Designing an antibody Fv against a TfoX N-terminal domain-containing protein

The target is a TfoX N-terminal domain-containing protein from the Parcubacteria group.

Target sequence (residues cited without a prefix): MSTSAEYTDYVLDQLSSLGVIHTSKMFGGVLLIIYGTQLGVIIEDILYFKVTAPELQTKLQTQGSQQFTYTRKDKEEPVVIKNWWSVPEEILEDRDKVVDLANITLGREDL

Starting Fv (heavy chain H: and light chain L:, each numbered sequentially): VH: DVQLQESGPSLVKPSQTLSLTCSVTGDVDSVLYWSWIRKFPGNRLEYMGYVHFEGNANYNPSLKSRISITRDTSKNQYYLDLNSVTTEDTATYYCANDDLEYWGQGTLVTVSA VL: DIVLTQSPATLSVTPGNSVSLSCRASQSIYVALHWYQQKSHESPRLLIKYTKYLESGIPSRFSGSGSGTDFTLSINSVETEDFGMYFCQQSFTHPATFGGGTKLEIK

The predicted pose of the binder on its target:
Amino acid sequence: MSTSAEYTDYVLDQLSSLGVIHTSKMFGGVLLIIYGTQLGVIIEDILYFKVTAPELQTKLQTQGSQQFTYTRKDKEEPVVIKNWWSVPEEILEDRDKVVDLANITLGREDL
Amino acid sequence: DVQLQESGPSLVKPSQTLSLTCSVTGDVDSVLYWSWIRKFPGNRLEYMGYVHFEGNANYNPSLKSRISITRDTSKNQYYLDLNSVTTEDTATYYCANDDLEYWGQGTLVTVSA
Amino acid sequence: DIVLTQSPATLSVTPGNSVSLSCRASQSIYVALHWYQQKSHESPRLLIKYTKYLESGIPSRFSGSGSGTDFTLSINSVETEDFGMYFCQQSFTHPATFGGGTKLEIK
């Protein structure tokens, strides 16, 4: 599976006020790194943030966010990646909202 | 939940490579990357680095020229290699999950001639 | 690297009294500060993440506060099982770093 350069450029533009975001290719996607820490990942043109706080996970779920899942060939059931949550399109499209969300996930702001 | 266990030699000679294994069980497929941390005599903790389940690693810059963290996902094992050790590398070595929520029991490695 | 300075190095307390442990960062880490307990011959145990959020199974007598550079772990009415080492850890920037620890011991 692949992630388009156009989508990656769009995400980086929406997040540009956070500071310098480095990208690293990983199997199947693009890892986003800021100040050496993992911000999130883009897989199949979907942005996921690393969200570890349960209260934020619940809030995102009510806004239509879903955990990242994938299928391993040696398993019948999808594997759920607990801490990667999709950024809802309504949030991603609003530069202020997506930056606010990123700052919360980075521990720069409270929920 | 995940369970982690470190294994490897407890004594390594200076200039040799320290090699440790972290064996993991439980809900291991939900963990994105696995970390190595060490605790020196005197209670100083140092984050050493991690390896992503896809094989990419990221190291503490202080160790980057000497450290290698790798994995074998078919065995659910994660490996630490630290080259050119000195007595200053004597420490208890831990592996942990991506959120540093679950830690192994630790293994003391002494570097001595 | 971000330096975390914990004080005091040792804190003697009679069970039943309350204590506060300090962690100060060399630059702002906002709220990206976590607290661990480590008892003799045990692995570190995560107590609090992101300054104030208790991990599951951690007694409510533990609490955390602070932001920016100044953080506090509080233990209300210390119990005998609380004695041991306490470490703070920042996740704001790579590499993650730990404080030098505070030893909580019986007075």

Every structure and every change in binding described here is predicted, not measured.

1. How does L:K52E + L:Y53M, in CDR-L2, compare with the starting design, our first reference? It scores below it. The mutations reverse a charge and replace an aromatic ring with a flexible side chain. Neither design settles into a reliable pose, so contacts cannot explain the loss, and the reference stays.

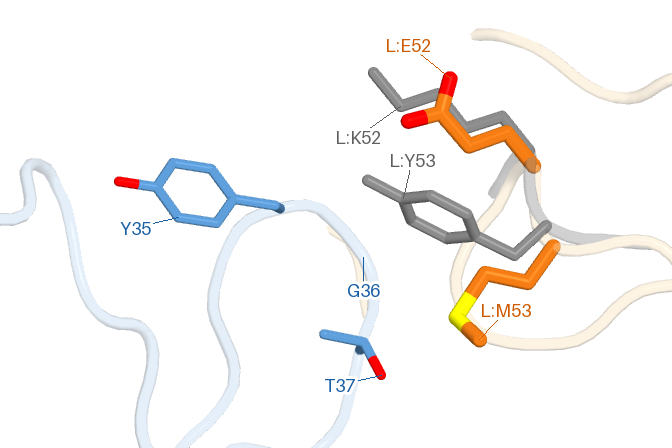
L:K52E and L:Y53M with target Y35, G36 and T37, the old binder laid onto the new pose (old side chains gray, new ones orange, target residues blue). Only one of the repeated predictions is pictured each time, with dashes for its possible hydrogen bonds; the text counts only contacts that most of the models share.

2. What comes of H:Y33F + L:V31Y, in CDR-H1 and CDR-L1? The pair gives a predicted gain and becomes the reference. A credible pose now appears. H:F33, a ring without the former hydroxyl, rests against Q38. L:Y31 lies against E109 and D110 and forms a backbone-to-backbone hydrogen bond with G107. Its broad ring plausibly offers that loop more surface than valine could, though either mutation may be responsible.

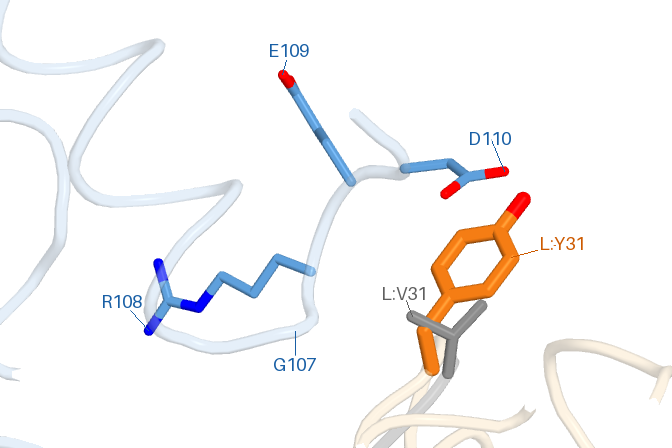
L:V31Y with target G107, R108, E109 and D110.

3. What happens with H:S30G + L:Y30T, also in CDR-H1 and CDR-L1? The predicted loss is large, and the pose is no longer reliable. H:S30 only grazes V80 and I81 in the reference, whereas L:Y30 packs against R108. Threonine may be too short to replace a ring lying along an arginine, and glycine may loosen the heavy-chain loop.

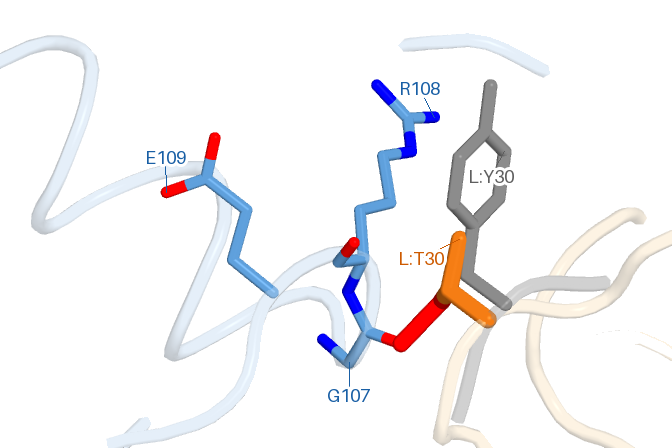
L:Y30T with target G107, R108 and E109.

4. How does H:D99E + L:Y30F, in CDR-H3 and CDR-L1, fare? It scores about level with the reference and is not kept. The longer acid at H:99 retains the hydrogen bond to N83 and trades packing on T52 for packing and a salt bridge with K50. L:F30 still meets R108, suggesting that this contact needs the ring more than the hydroxyl. Elsewhere, L:Y53 loses its hydrogen bond to D110, perhaps offsetting the new bridge.

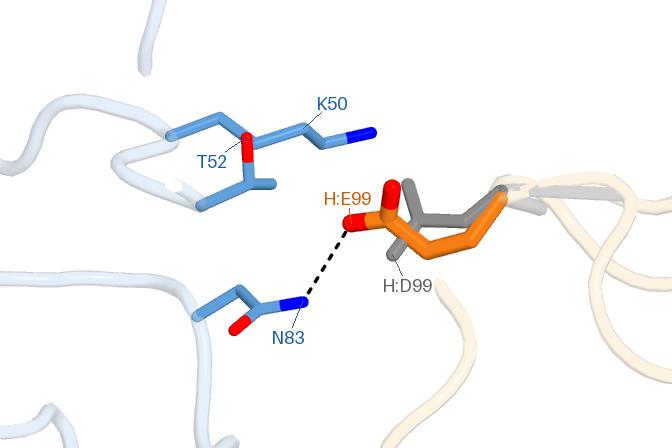
H:D99E with target K50, T52 and N83.

5. Where does H:F53V + H:E101D, in CDR-H2 and CDR-H3, land? It scores above the reference and replaces it. H:V53 gives up the phenylalanine's packing on M26 and F27, while the shorter acid at H:101 keeps the salt bridge with K82. The benefit may be indirect: H:F33 now reaches L31 and H:D98 pairs with K50, as if the smaller side chains let the heavy chain sit better.

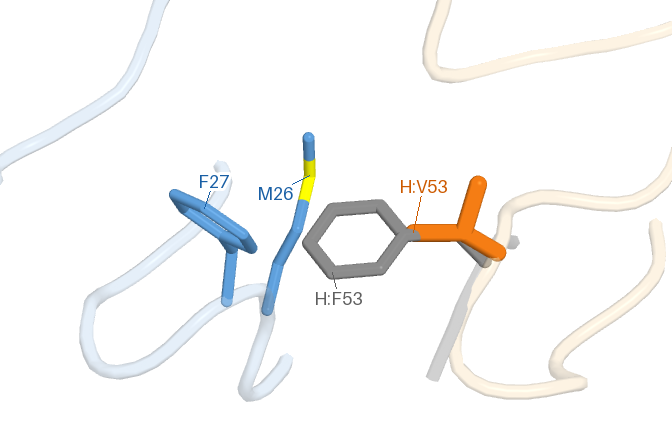
H:F53V with target M26 and F27.

6. What does H:N56Y + H:Y102Q do in CDR-H2 and CDR-H3? It brings a predicted loss. H:N56 brushes S24 and K25, and H:Y102 brushes K82, but neither replacement holds a lasting contact. The H:F33 contact with L31 and the H:D98 bridge to K50 also disappear, so changes at the rim seem able to disturb the centre.

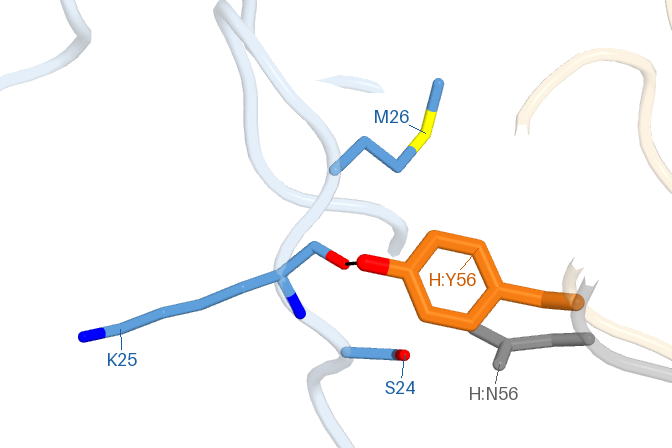
H:N56Y with target S24, K25 and M26.

7. How does H:D29P + L:H94Y, in CDR-H1 and CDR-L3, compare? It scores below the reference. H:D29 packs against R72 and V79 and forms salt bridges with R72 and K75, whereas uncharged proline merely skims Y70 and R72. L:Y94 preserves the histidine's contacts with Y35 and G36. New contacts from L:A32 to G107 and L:F92 to R108 come at the expense of those from H:F33 to L31, H:D101 to K82 and L:K49 to T52. Removing an acid from a basic patch is a likely cause, though not an isolated one.

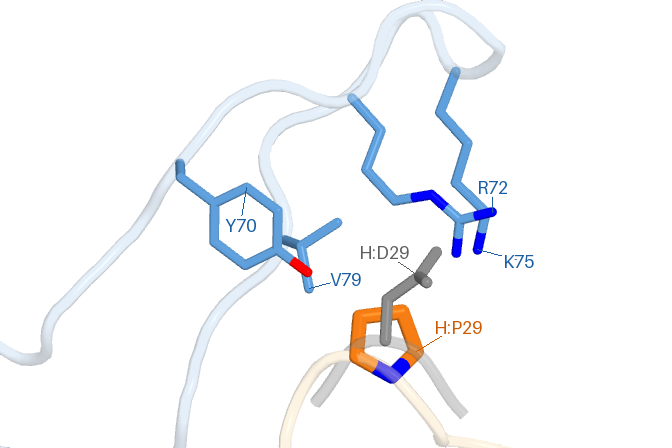
H:D29P with target Y70, R72, K75 and V79.

8. What follows from H:N58Y + H:D98S, in CDR-H2 and CDR-H3? The prediction is essentially unchanged, and the reference stays. Serine gives up the aspartate's hydrogen bond to Q38 and salt bridge with K50. Meanwhile H:Y58 packs against I33, where asparagine only grazed G36, and L:F92 picks up R108. The added packing may compensate for the lost polar contacts.

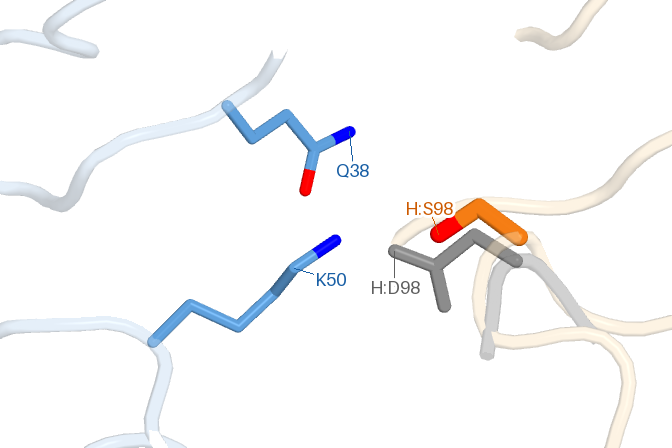
H:D98S with target Q38 and K50.

9. What is the effect of H:Y50F + L:Y31S, in CDR-H2 and CDR-L1? The design scores far below the reference. H:50 loses only a faint contact with Q38. L:S31, however, keeps neither the tyrosine's backbone hydrogen bond with G107 nor its packing on G107, E109 and D110, and L:K52 loses its salt bridge with D110. Together with round 2, this suggests that a large ring at L:31 helps seat the light chain.

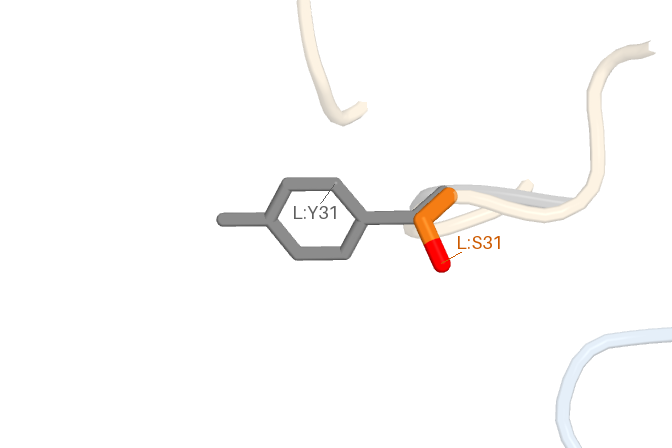
L:Y31S, with the old binder laid onto the new pose.

10. How does L:L54F + L:H94S, in CDR-L2 and CDR-L3, turn out? It yields a predicted gain and is carried forward as the reference. L:F54 touches P54 as lightly as leucine did. L:S94 still packs against G36 but lacks the histidine's backbone hydrogen bond with Y35. These contacts do not explain the improvement.

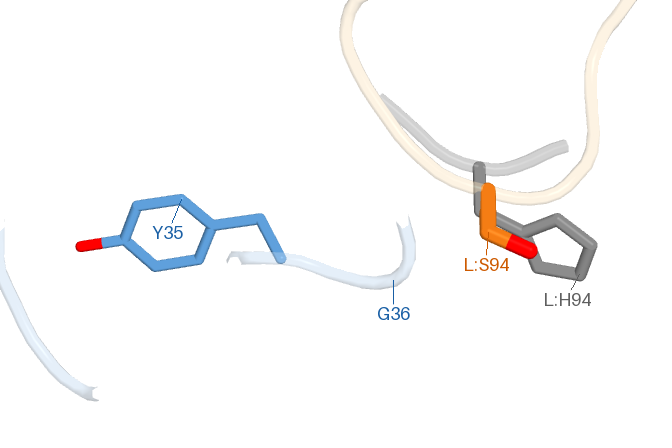
L:H94S with target Y35 and G36.

11. What results from H:F33Y + H:H52W, in CDR-H1 and CDR-H2? A large predicted loss. The restored hydroxyl at H:33 hydrogen-bonds to K50, but the ring leaves L31, keeping Q38, and H:D98 loses its bridge to K50. Tryptophan extends the histidine's packing on M26 to L31 and Q38, the residues H:F33 had covered. The enlarged side chains probably compete for space, with the hydroxyl perhaps displacing the acid from K50.

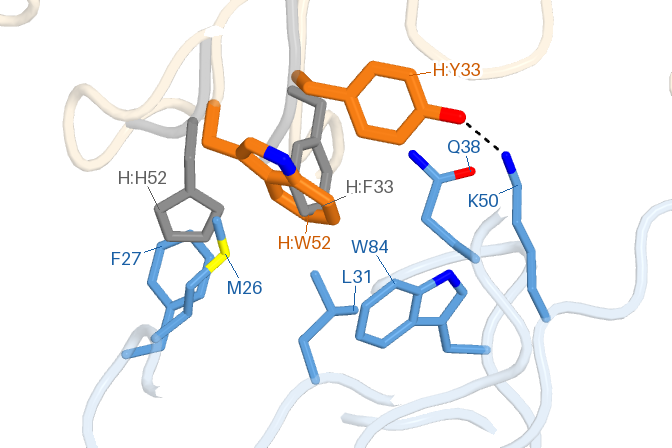
H:F33Y and H:H52W with target M26, F27, L31, Q38, K50 and W84.

12. What does H:D98R alone do in CDR-H3? It scores below the reference. Arginine packs against Q38 and hydrogen-bonds to it, but puts a positive charge beside K50, where aspartate made a salt bridge. Contacts from H:F33 to Q38, H:E54 to M26 and H:D99 to N83 also go. Since neutral serine was tolerated alongside another mutation in round 8, repulsion and bulk probably matter beyond the missing bridge.

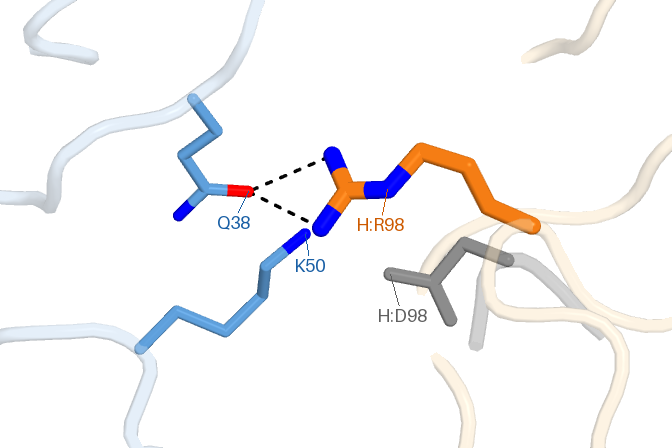
H:D98R with target Q38 and K50.

13. How does H:H52D alone, in CDR-H2, compare? It scores above the reference and takes its place. Aspartate packs against M26 as histidine did and gains no salt bridge. Around it, H:L32 gains F27 and H:V53 gains M26 and F27, while H:E54 stops packing on F27. A smaller residue may let these hydrophobic neighbours close in, which also fits the poor showing of the tryptophan design in round 11.

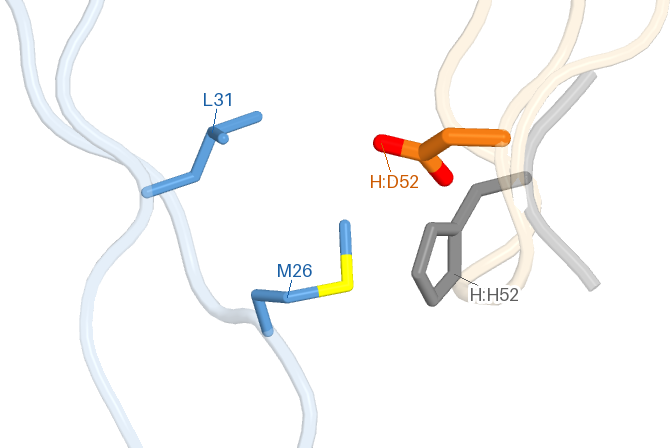
H:H52D with target M26 and L31.

14. What comes of L:I29V + L:F92V, in CDR-L1 and CDR-L3? The pair scores far below the reference. L:29 grazes G107 with either side chain. L:F92 packs against R108 and hydrogen-bonds to it through its backbone, but valine only brushes T37. Contacts from H:D98 to Q38 and L:K49 to T52 vanish too. New backbone hydrogen bonds from L:A32 to G107 and L:S94 to Y35 apparently cannot make up for these losses.

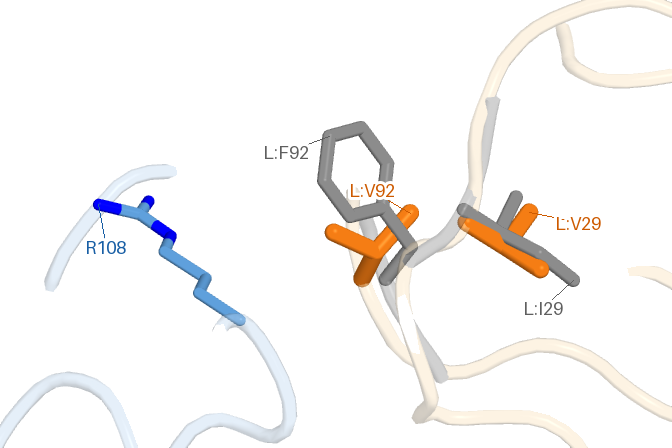
L:I29V and L:F92V with target R108.

15. How does L:S91E + L:F92V, both in CDR-L3, fare? It gives a large predicted loss. L:S91 hardly meets T37, while L:E91 and L:V92 each form a backbone hydrogen bond with it. Yet L:92 again lets go of R108. H:F33 also loses M26 and L31, and H:D52 loses M26, though H:L32 gains it. Rounds 14 and 15 share L:F92V, making the missing ring the likely culprit, although it is never tested alone.

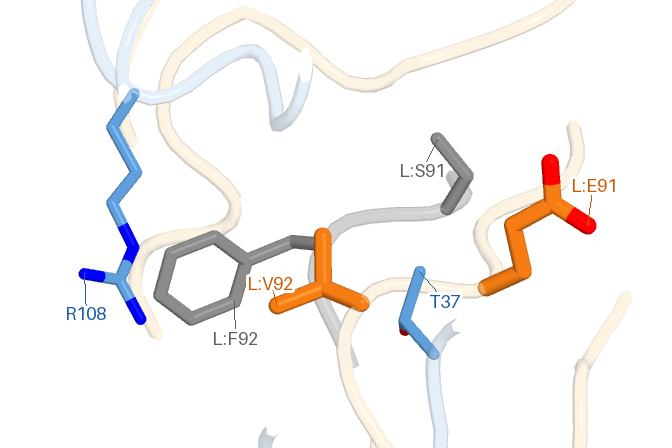
L:S91E and L:F92V with target T37 and R108.

The best design is the reference from round 13, carrying H:Y33F + H:H52D + H:F53V + H:E101D + L:V31Y + L:L54F + L:H94S. It scores far above the start and has a confidently predicted interface.

Final sequence: VH: DVQLQESGPSLVKPSQTLSLTCSVTGDVDSVLFWSWIRKFPGNRLEYMGYVDVEGNANYNPSLKSRISITRDTSKNQYYLDLNSVTTEDTATYYCANDDLDYWGQGTLVTVSA VL: DIVLTQSPATLSVTPGNSVSLSCRASQSIYYALHWYQQKSHESPRLLIKYTKYFESGIPSRFSGSGSGTDFTLSINSVETEDFGMYFCQQSFTSPATFGGGTKLEIK

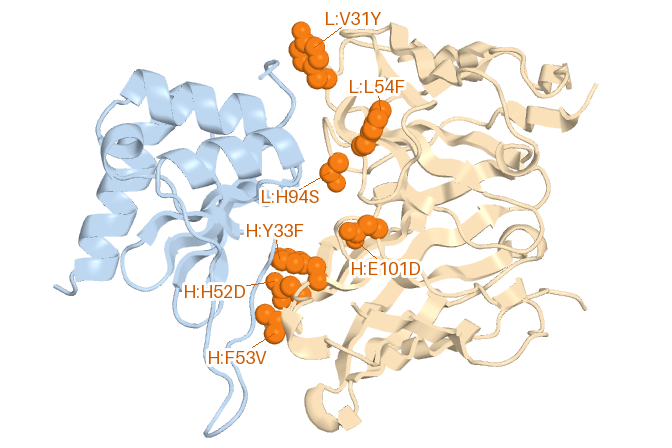
The whole final complex, with the target pale blue, the binder pale orange and side chains that differ from the start as orange spheres.

What does this target want from a binder? The predictions favor acids facing its basic residues: H:D29 at R72, H:D98 and H:D99 at K50, and H:D101 at K82. H:D98 and H:D99 also hydrogen-bond to Q38 and N83, respectively.

Around M26, F27 and L31, they favor hydrophobic packing without crowding, with phenylalanine at H:33, leucine at H:32, and compact residues such as H:D52 and H:V53.

Along the loop from G107 to L111, they favor aromatic rings: L:Y30 and L:F92 against R108, L:Y31 against E109 and D110, L:Y50 against G107, and L:Y53 against L111 and nearby A53 and E55. L:K52 supplies the opposite charge to D110.

The predictions argue against a positive charge at H:98 and, less certainly because these changes came in pairs, against small residues at L:30, L:31 or L:92, proline at H:29, and enlarging H:33 and H:52 together. New hydrogen bonds bring no reliable predicted gain when ring packing or salt bridges are lost along the way.